# Tuning an antibody against an HPr family protein

The target is an HPr family phosphocarrier protein from Pumilibacter, and the sequence used may be one domain of it.

Target sequence: MVFKETAVGRVFTHTDAQQIVGRCMRYDSEITFEMGTKKINGKSLMGVISMALKSDDVVTVIAKGDDQEDALAAAVKMLSAKHPE

The binder is an antibody Fv with a heavy chain (HC) and a light chain (LC). Each is numbered sequentially, so positions may differ from standard antibody numbering.

Starting design: VH: DVQLQESGPSLVKPSQTLSLTCSVTGDSVTSNVWSWIRKFPGNRLEYMGYVLPRGGTYYNPSLKSRISITRDTSKNQYYLDLNSVTTEDTATYYCANGGLDYWGQGTLVTVSA VL: DIVLTQSPATLSVTPGNSVSLSCRASQSVYNKLHWYQQKSHESPRLLIKAASTLASGIPSRFSGSGSGTDFTLSINSVETEDFGMYFCQQDFGLPLTFGGGTKLEIK

Structure prediction before any mutation:
Amino acid sequence: MVFKETAVGRVFTHTDAQQIVGRCMRYDSEITFEMGTKKINGKSLMGVISMALKSDDVVTVIAKGDDQEDALAAAVKMLSAKHPE
Amino acid sequence: DVQLQESGPSLVKPSQTLSLTCSVTGDSVTSNVWSWIRKFPGNRLEYMGYVLPRGGTYYNPSLKSRISITRDTSKNQYYLDLNSVTTEDTATYYCANGGLDYWGQGTLVTVSA
Amino acid sequence: DIVLTQSPATLSVTPGNSVSLSCRASQSVYNKLHWYQQKSHESPRLLIKAASTLASGIPSRFSGSGSGTDFTLSINSVETEDFGMYFCQQDFGLPLTFGGGTKLEIK
């Protein structure tokens, strides 16, 4: 598995959560977002919404699977982006 | 474990505001996502919206901004306000957690002149 | 909105026989499709999460299958306590949406 810690780039709306979950669903790897004691499935819409992500929250992204490097890079990029895609 | 209980009036007149309370026990209203759902006569279910641990909300666009979901952290309660009701808002109203695995018992609200 | 279409609307079954209930989504929801049972005067009860995972405390005669747009809830050897409404629900997109339900009646 691979992991990387990143700072969240902006306040995540429900639309932002839908976008990151939709992107994560394109990868075969398991994707986990860890913040404090919370471990959230990156492919769970209500899970990601429940994190209430905002600027400078620190999230560890964990990816495990055949495409784990690509999954990690994509999730980190979306979490750290200052602007929606 | 987690328990949810709806309370409020069972009869509301058209054009009034429907106001309901959900009392939460076994969890904190500030530690989870909390939802409102309604079931119309004829068994159609509609997801109405949620409130986040930090107070942010989501509302189903079908409710045309008539909806407000708020909370009182000191009472461990969250609330539904639905403005300008019509007879088409007659339904059983449920509170639930974000994952929809814990539901209240439901409360029937009839909108009638 | 993601539309979930359930069929049949009503299903009559003799206890001991097996049934399958259908849910079709208007677009792929991957495995983000869940099944609920609701008996008269009760709140919905989660049966199956994520298309195929049996919820805690649910009898093994219930099972779910499918992915993408076509999903099935199966009840092997229906018992009299199983009659009531069955709903599918998706949480791939907002708003969360429910199917129109299938009423299971005991012959």

The site on the target includes helical residues His14, Gln18, Met25, Leu45, Met46, Ile49 and Ser50, strand residues Lys38 and Asn41, and loop residues Lys43, Ser44 and Ala52.

All structures here are models, so read every effect on binding as a prediction, not a measurement. Each step is compared with the current lead, initially the starting design.

## Step 1: HC P53R and LC L94Y

Problem: HC Pro53 in CDR-H2 grazes target Ser50, while LC Leu94 in CDR-L3 rests against target His14, Gln18 and Leu45. What do larger side chains do here?

Solution: Predicted affinity is far lower, and the lead stands. The variant has no reliable modeled pose. Tyrosine may crowd the leucine's space, or losing proline may loosen CDR-H2.

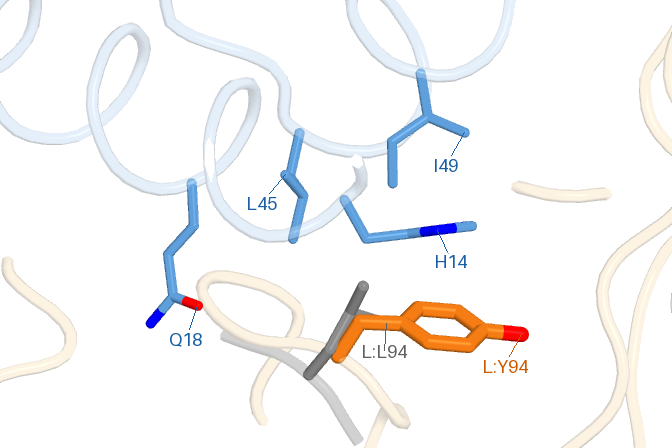
LC L94Y beside target His14, Gln18, Leu45 and Ile49, with the old side chain gray, the new one orange and target residues blue. In every panel, a dashed line is a polar contact in that particular model; the text goes by what most predictions agree on, which may be fewer bonds.

## Step 2: HC L52I and LC L94D

Problem: HC Leu52 in CDR-H2 meets target Ile49, and LC Leu94 meets target His14, Gln18 and Leu45. How do an isomer and an acid fare?

Solution: The calculation strongly disfavors the pair, which is dropped. No dependable pose emerges. Burying aspartate's charge beside target Leu45 is a plausible cost, though isoleucine's different branching may contribute.

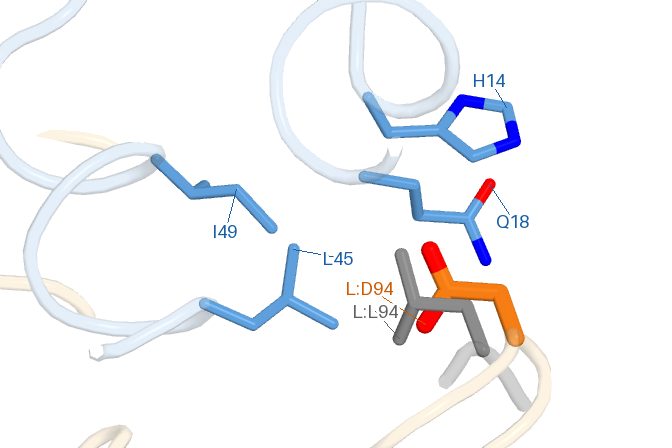
LC L94D with target His14, Gln18, Leu45 and Ile49.

## Step 3: HC S31Y and LC F92L

Problem: HC Ser31 in CDR-H1 makes no consistent contact, and LC Phe92 in CDR-L3 only brushes target Met25 and Leu45. What follows from enlarging one and shrinking the other?

Solution: The pair is computed to be favorable, and both changes enter the lead. HC Tyr31 still lacks a lasting contact, and LC Leu92 brushes the same residues as before. The contacts do not explain the gain, and neither change can be credited alone.

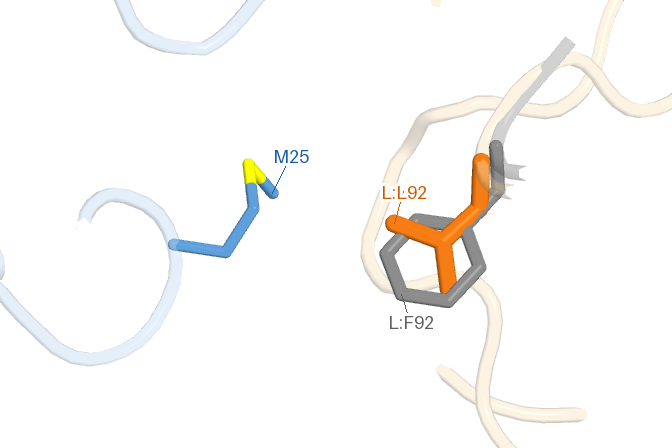
LC F92L with target Met25.

## Step 4: LC L96Y

Problem: LC Leu96 in CDR-L3 lies against target Met46. How does an aromatic ring compare?

Solution: Predicted affinity is lower, so leucine stays. LC Tyr96 still meets target Met46, and HC Arg54 gains a hydrogen bond to the backbone of target Met51, but LC Leu94 loses its packing against target Gln18. The larger ring may shift the binder enough to weaken the neighboring fit.

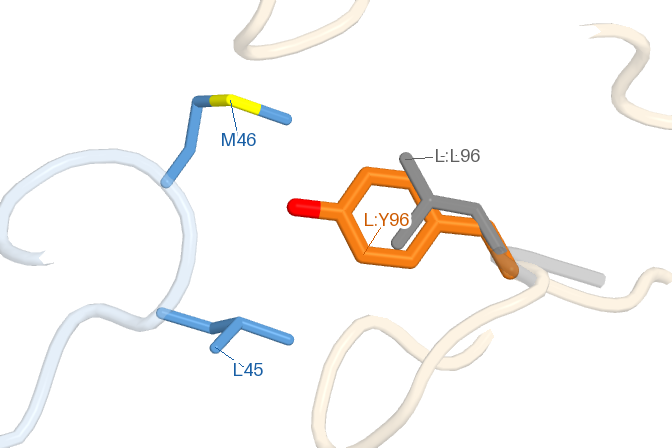
LC L96Y with target Leu45 and Met46.

## Step 5: LC N31L/K32N

Problem: In CDR-L1, LC Asn31 skims target Met25. LC Lys32 lies against target Met25 and Lys43 and hydrogen-bonds to the Lys43 backbone. What happens with leucine and asparagine?

Solution: The pair is computed to be very unfavorable and is discarded. Its placement on the target is uncertain. Asparagine probably lacks the reach to replace lysine, although the change at LC 31 may also matter.

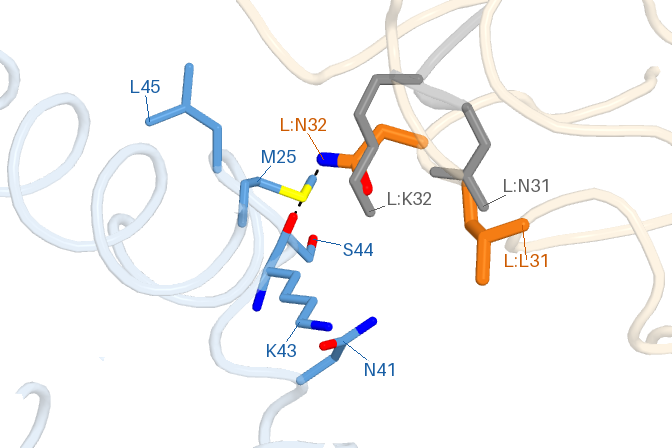
LC N31L/K32N with target Met25, Asn41, Lys43, Ser44 and Leu45.

## Step 6: HC L52M and LC K32R

Problem: HC Leu52 touches target Ile49. LC Lys32 touches target Met25 and Lys43, bonding to the latter's backbone. What do methionine and arginine offer?

Solution: The calculation favors this pair, and both changes are carried forward. HC Met52 reaches target Ala52 as well as Ile49. LC Arg32 keeps the Met25 contact and the hydrogen bond, though it no longer packs against target Lys43.

Elsewhere, the HC Tyr31 backbone bonds to target Lys38, HC Val33 gains target Ile49, and HC Pro53 settles against target Ser50. Flexible methionine may let the heavy chain sit closer while arginine preserves lysine's role, but their contributions are not separated.

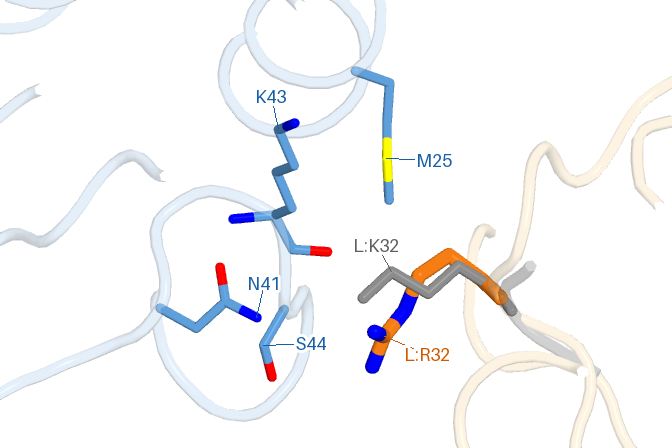
LC K32R with target Met25, Asn41, Lys43 and Ser44.

## Step 7: HC V33Y/G98L

Problem: HC Val33 in CDR-H1 sits against target Ile49 and Ser50, and HC Gly98 in CDR-H3 lightly touches target Met46. What is the effect of adding bulk at both?

Solution: Predicted affinity falls sharply, leaving the lead unchanged. The model finds no convincing pose. These small residues lie close to the target helix, so either replacement could collide with it.

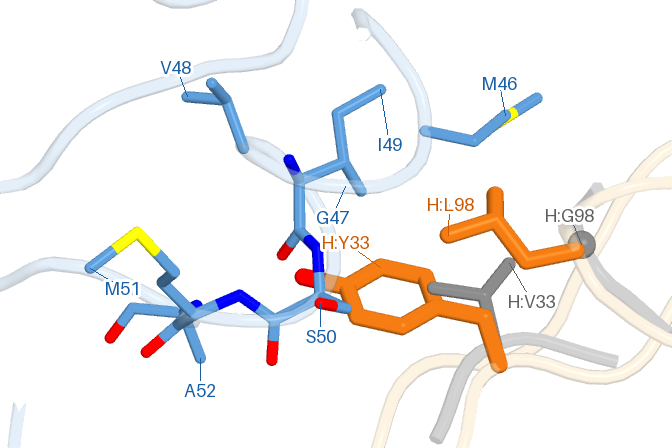
HC V33Y/G98L laid onto the earlier design's pose, with target Met46 through Ala52.

## Step 8: LC N31F/L94Y

Problem: LC Asn31 grazes target Met25. LC Leu94 now touches target His14 and Leu45, and its backbone hydrogen-bonds to target Gln18. How are two aromatic rings received?

Solution: They are heavily disfavored by the calculation, and neither is kept. The pose is unresolved. Tyrosine at LC 94 has now lost with different partners, which casts suspicion on it without isolating its effect.

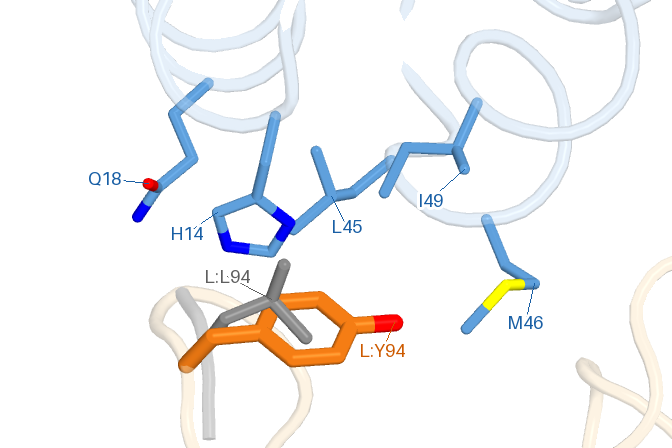
LC L94Y with target His14, Gln18, Leu45, Met46 and Ile49.

## Step 9: HC R54L and LC Y30V

Problem: HC Arg54 in CDR-H2 bonds to the backbone of target Ala52 and lies against target Lys54. LC Tyr30 in CDR-L1 covers target Met25. What do aliphatic replacements do?

Solution: The pair is computed to be unfavorable, so the lead holds. HC Leu54 touches target Ala52 without the hydrogen bond, and LC Val30 still meets target Met25. Valine may cover methionine less well than a ring does, or leucine may suit the HC loop poorly.

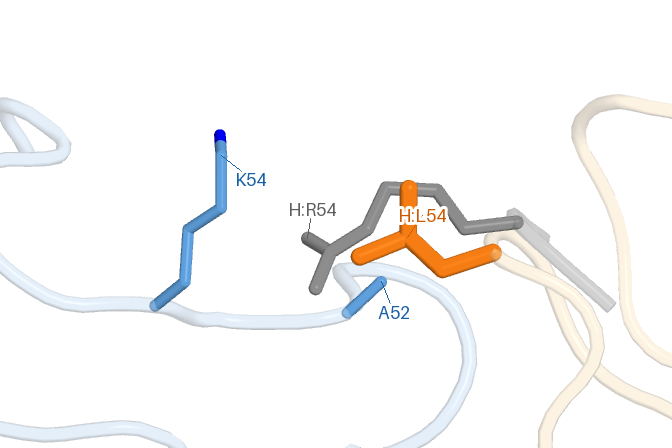
HC R54L with target Ala52 and Lys54.

## Step 10: HC Y58Q and LC R32L

Problem: HC Tyr58 in CDR-H2 leans on target His14. LC Arg32 contacts target Met25 and bonds to the target Lys43 backbone. How do glutamine and leucine compare?

Solution: Predicted affinity is much lower, and both changes are set aside. No trustworthy pose is found. Glutamine gives up an aromatic face, while leucine gives up length, charge and side-chain hydrogen bonding; either loss could be responsible.

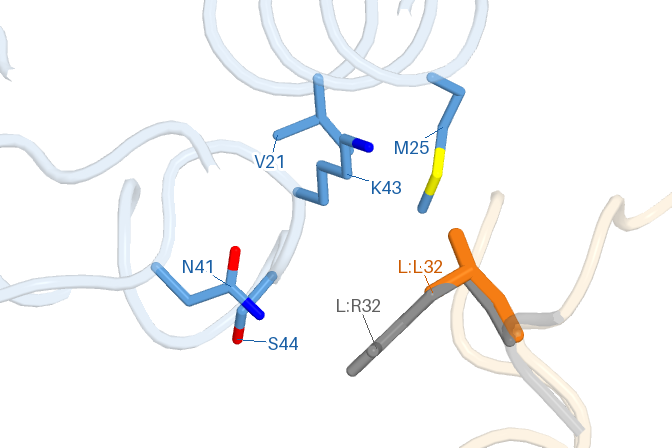
LC R32L laid onto the earlier design's pose, with target Val21, Met25, Asn41, Lys43 and Ser44.

## Step 11: HC G98A

Problem: HC Gly98 makes only glancing contact with target Met46. What does one methyl group do?

Solution: The calculation disfavors alanine, so glycine remains. The contact is still marginal and does not explain the loss. CDR-H3 may need glycine's backbone freedom or minimal size, which would also fit Step 7.

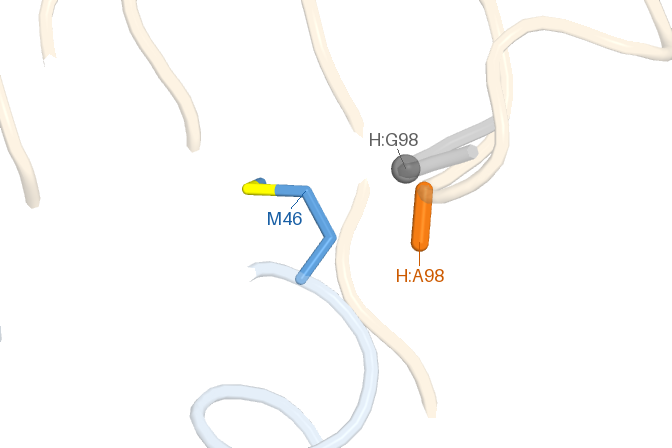
HC G98A with target Met46.

## Step 12: HC Y50W and LC R32M

Problem: HC Tyr50 in CDR-H2 lies across target Met46 and Ile49. LC Arg32 meets target Met25 and the Lys43 backbone. What comes of a bigger ring and a long neutral side chain?

Solution: This combination is computed to be highly unfavorable and is not retained. The model cannot place it with confidence. Tryptophan may be too large, and methionine supplies length without arginine's charged tip.

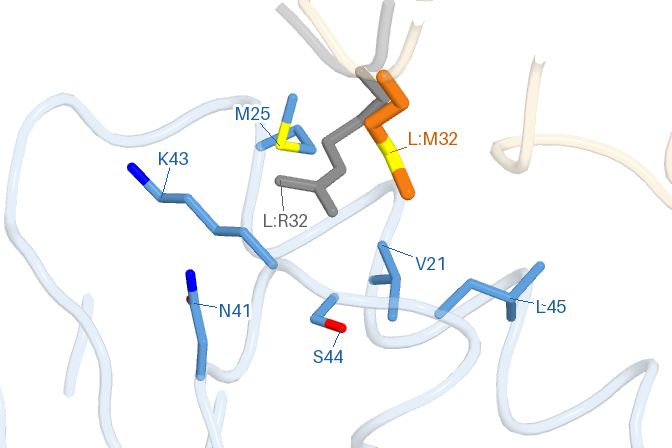
LC R32M with target Val21, Met25, Asn41, Lys43, Ser44 and Leu45.

## Step 13: LC R32E

Problem: LC Arg32 touches target Met25 and hydrogen-bonds to the backbone of target Lys43. What happens when its charge is reversed?

Solution: Predicted affinity drops steeply, so arginine stays. There is no credible pose, and this time a single change is responsible. A nearby target lysine might seem to invite an acid, but the bond involves its backbone, presumably the carbonyl oxygen, to which glutamate cannot donate. A preference for a long, positive side chain fits every variant tried here.

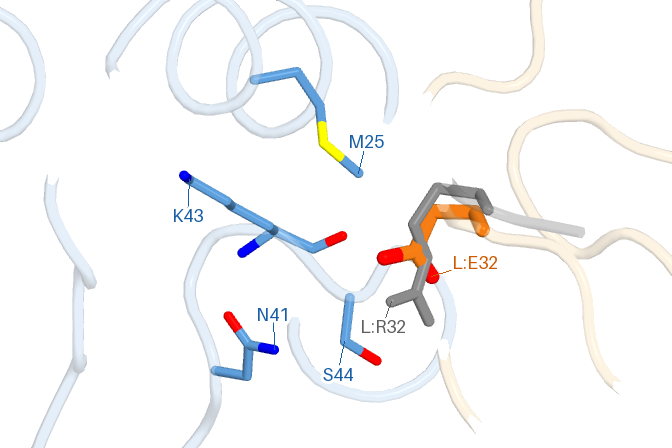
LC R32E with target Met25, Asn41, Lys43 and Ser44.

## Step 14: LC L92I/L94T

Problem: LC Leu92 now rests against target Met25. LC Leu94 touches target His14 and Leu45, with a backbone bond to Gln18. How do beta-branched residues fare?

Solution: The pair is strongly disfavored by the calculation, and both leucines remain. The binding pose is again undetermined. Threonine may be too short and polar to cover target Leu45, and branching near the backbone could distort CDR-L3 at either position.

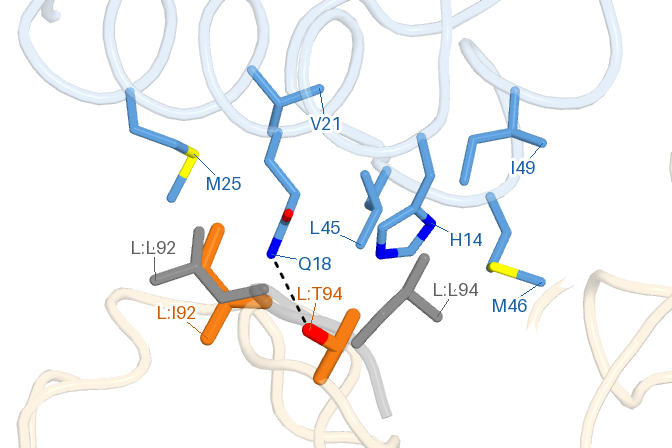
LC L92I/L94T with target His14, Gln18, Val21, Met25, Leu45, Met46 and Ile49.

## Step 15: HC R54G

Problem: HC Arg54 bonds to the target Ala52 backbone and sits against target Lys54. What does removing its side chain do?

Solution: Predicted affinity is higher, and the change joins the lead. HC Gly54 has no persistent target contact. HC Val33 gains target Met46, while LC Arg32 loses its bond to the Lys43 backbone, so that bond alone cannot explain the preference at LC 32.

Removing a positive charge beside target Lys54 may relieve repulsion. Leucine also removes it in Step 9, so either LC Y30V masks the benefit there or glycine's size and flexibility matter too.

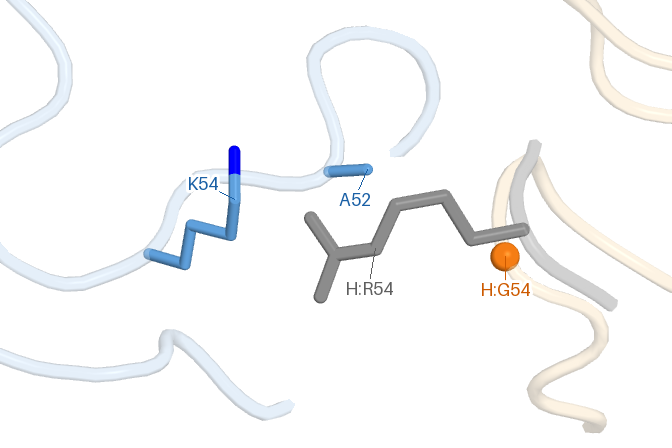
HC R54G with target Ala52 and Lys54.

## The resulting design

The best design is the Step 15 lead, carrying HC S31Y/L52M/R54G and LC K32R/F92L. Its predicted affinity is far higher than that of the start, and its interface is modeled with confidence.

Final design: VH: DVQLQESGPSLVKPSQTLSLTCSVTGDSVTYNVWSWIRKFPGNRLEYMGYVMPGGGTYYNPSLKSRISITRDTSKNQYYLDLNSVTTEDTATYYCANGGLDYWGQGTLVTVSA VL: DIVLTQSPATLSVTPGNSVSLSCRASQSVYNRLHWYQQKSHESPRLLIKAASTLASGIPSRFSGSGSGTDFTLSINSVETEDFGMYFCQQDLGLPLTFGGGTKLEIK

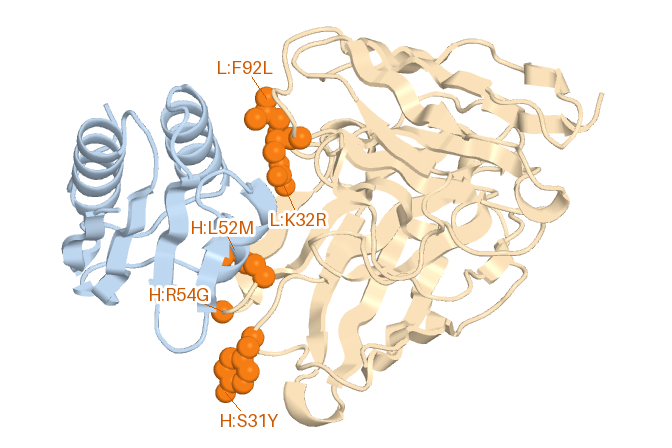
The final complex, with the target pale blue, the binder pale orange and side chains that differ from the start as orange spheres.

## What this target wants from a binder

The predictions favor closely fitted, mostly nonpolar cover for target Leu45, Met46 and Ile49. HC Val33 and Tyr50 share Met46 and Ile49, flexible HC Met52 spans Ile49 and Ala52, and LC Leu96 adds to the Met46 contact. LC Leu94 bridges target His14, Gln18 and Leu45. At the edges, HC Tyr58 meets target His14, HC Pro53 meets target Ser50, and the HC Tyr31 backbone bonds to target Lys38.

Around target Met25, the favored design has aromatic LC Tyr30, aliphatic LC Leu92 and long, positive LC Arg32, which also reaches target Ser44. The predictions prefer glycine at HC 54 and HC 98.

The clearest changes to avoid, each disfavored on its own, are glutamate at LC 32, tyrosine at LC 96 and alanine at HC 98. Paired changes also argue, less firmly, against larger rings at HC 33 or HC 50, neutral residues at LC 32, and tyrosine, aspartate or threonine at LC 94.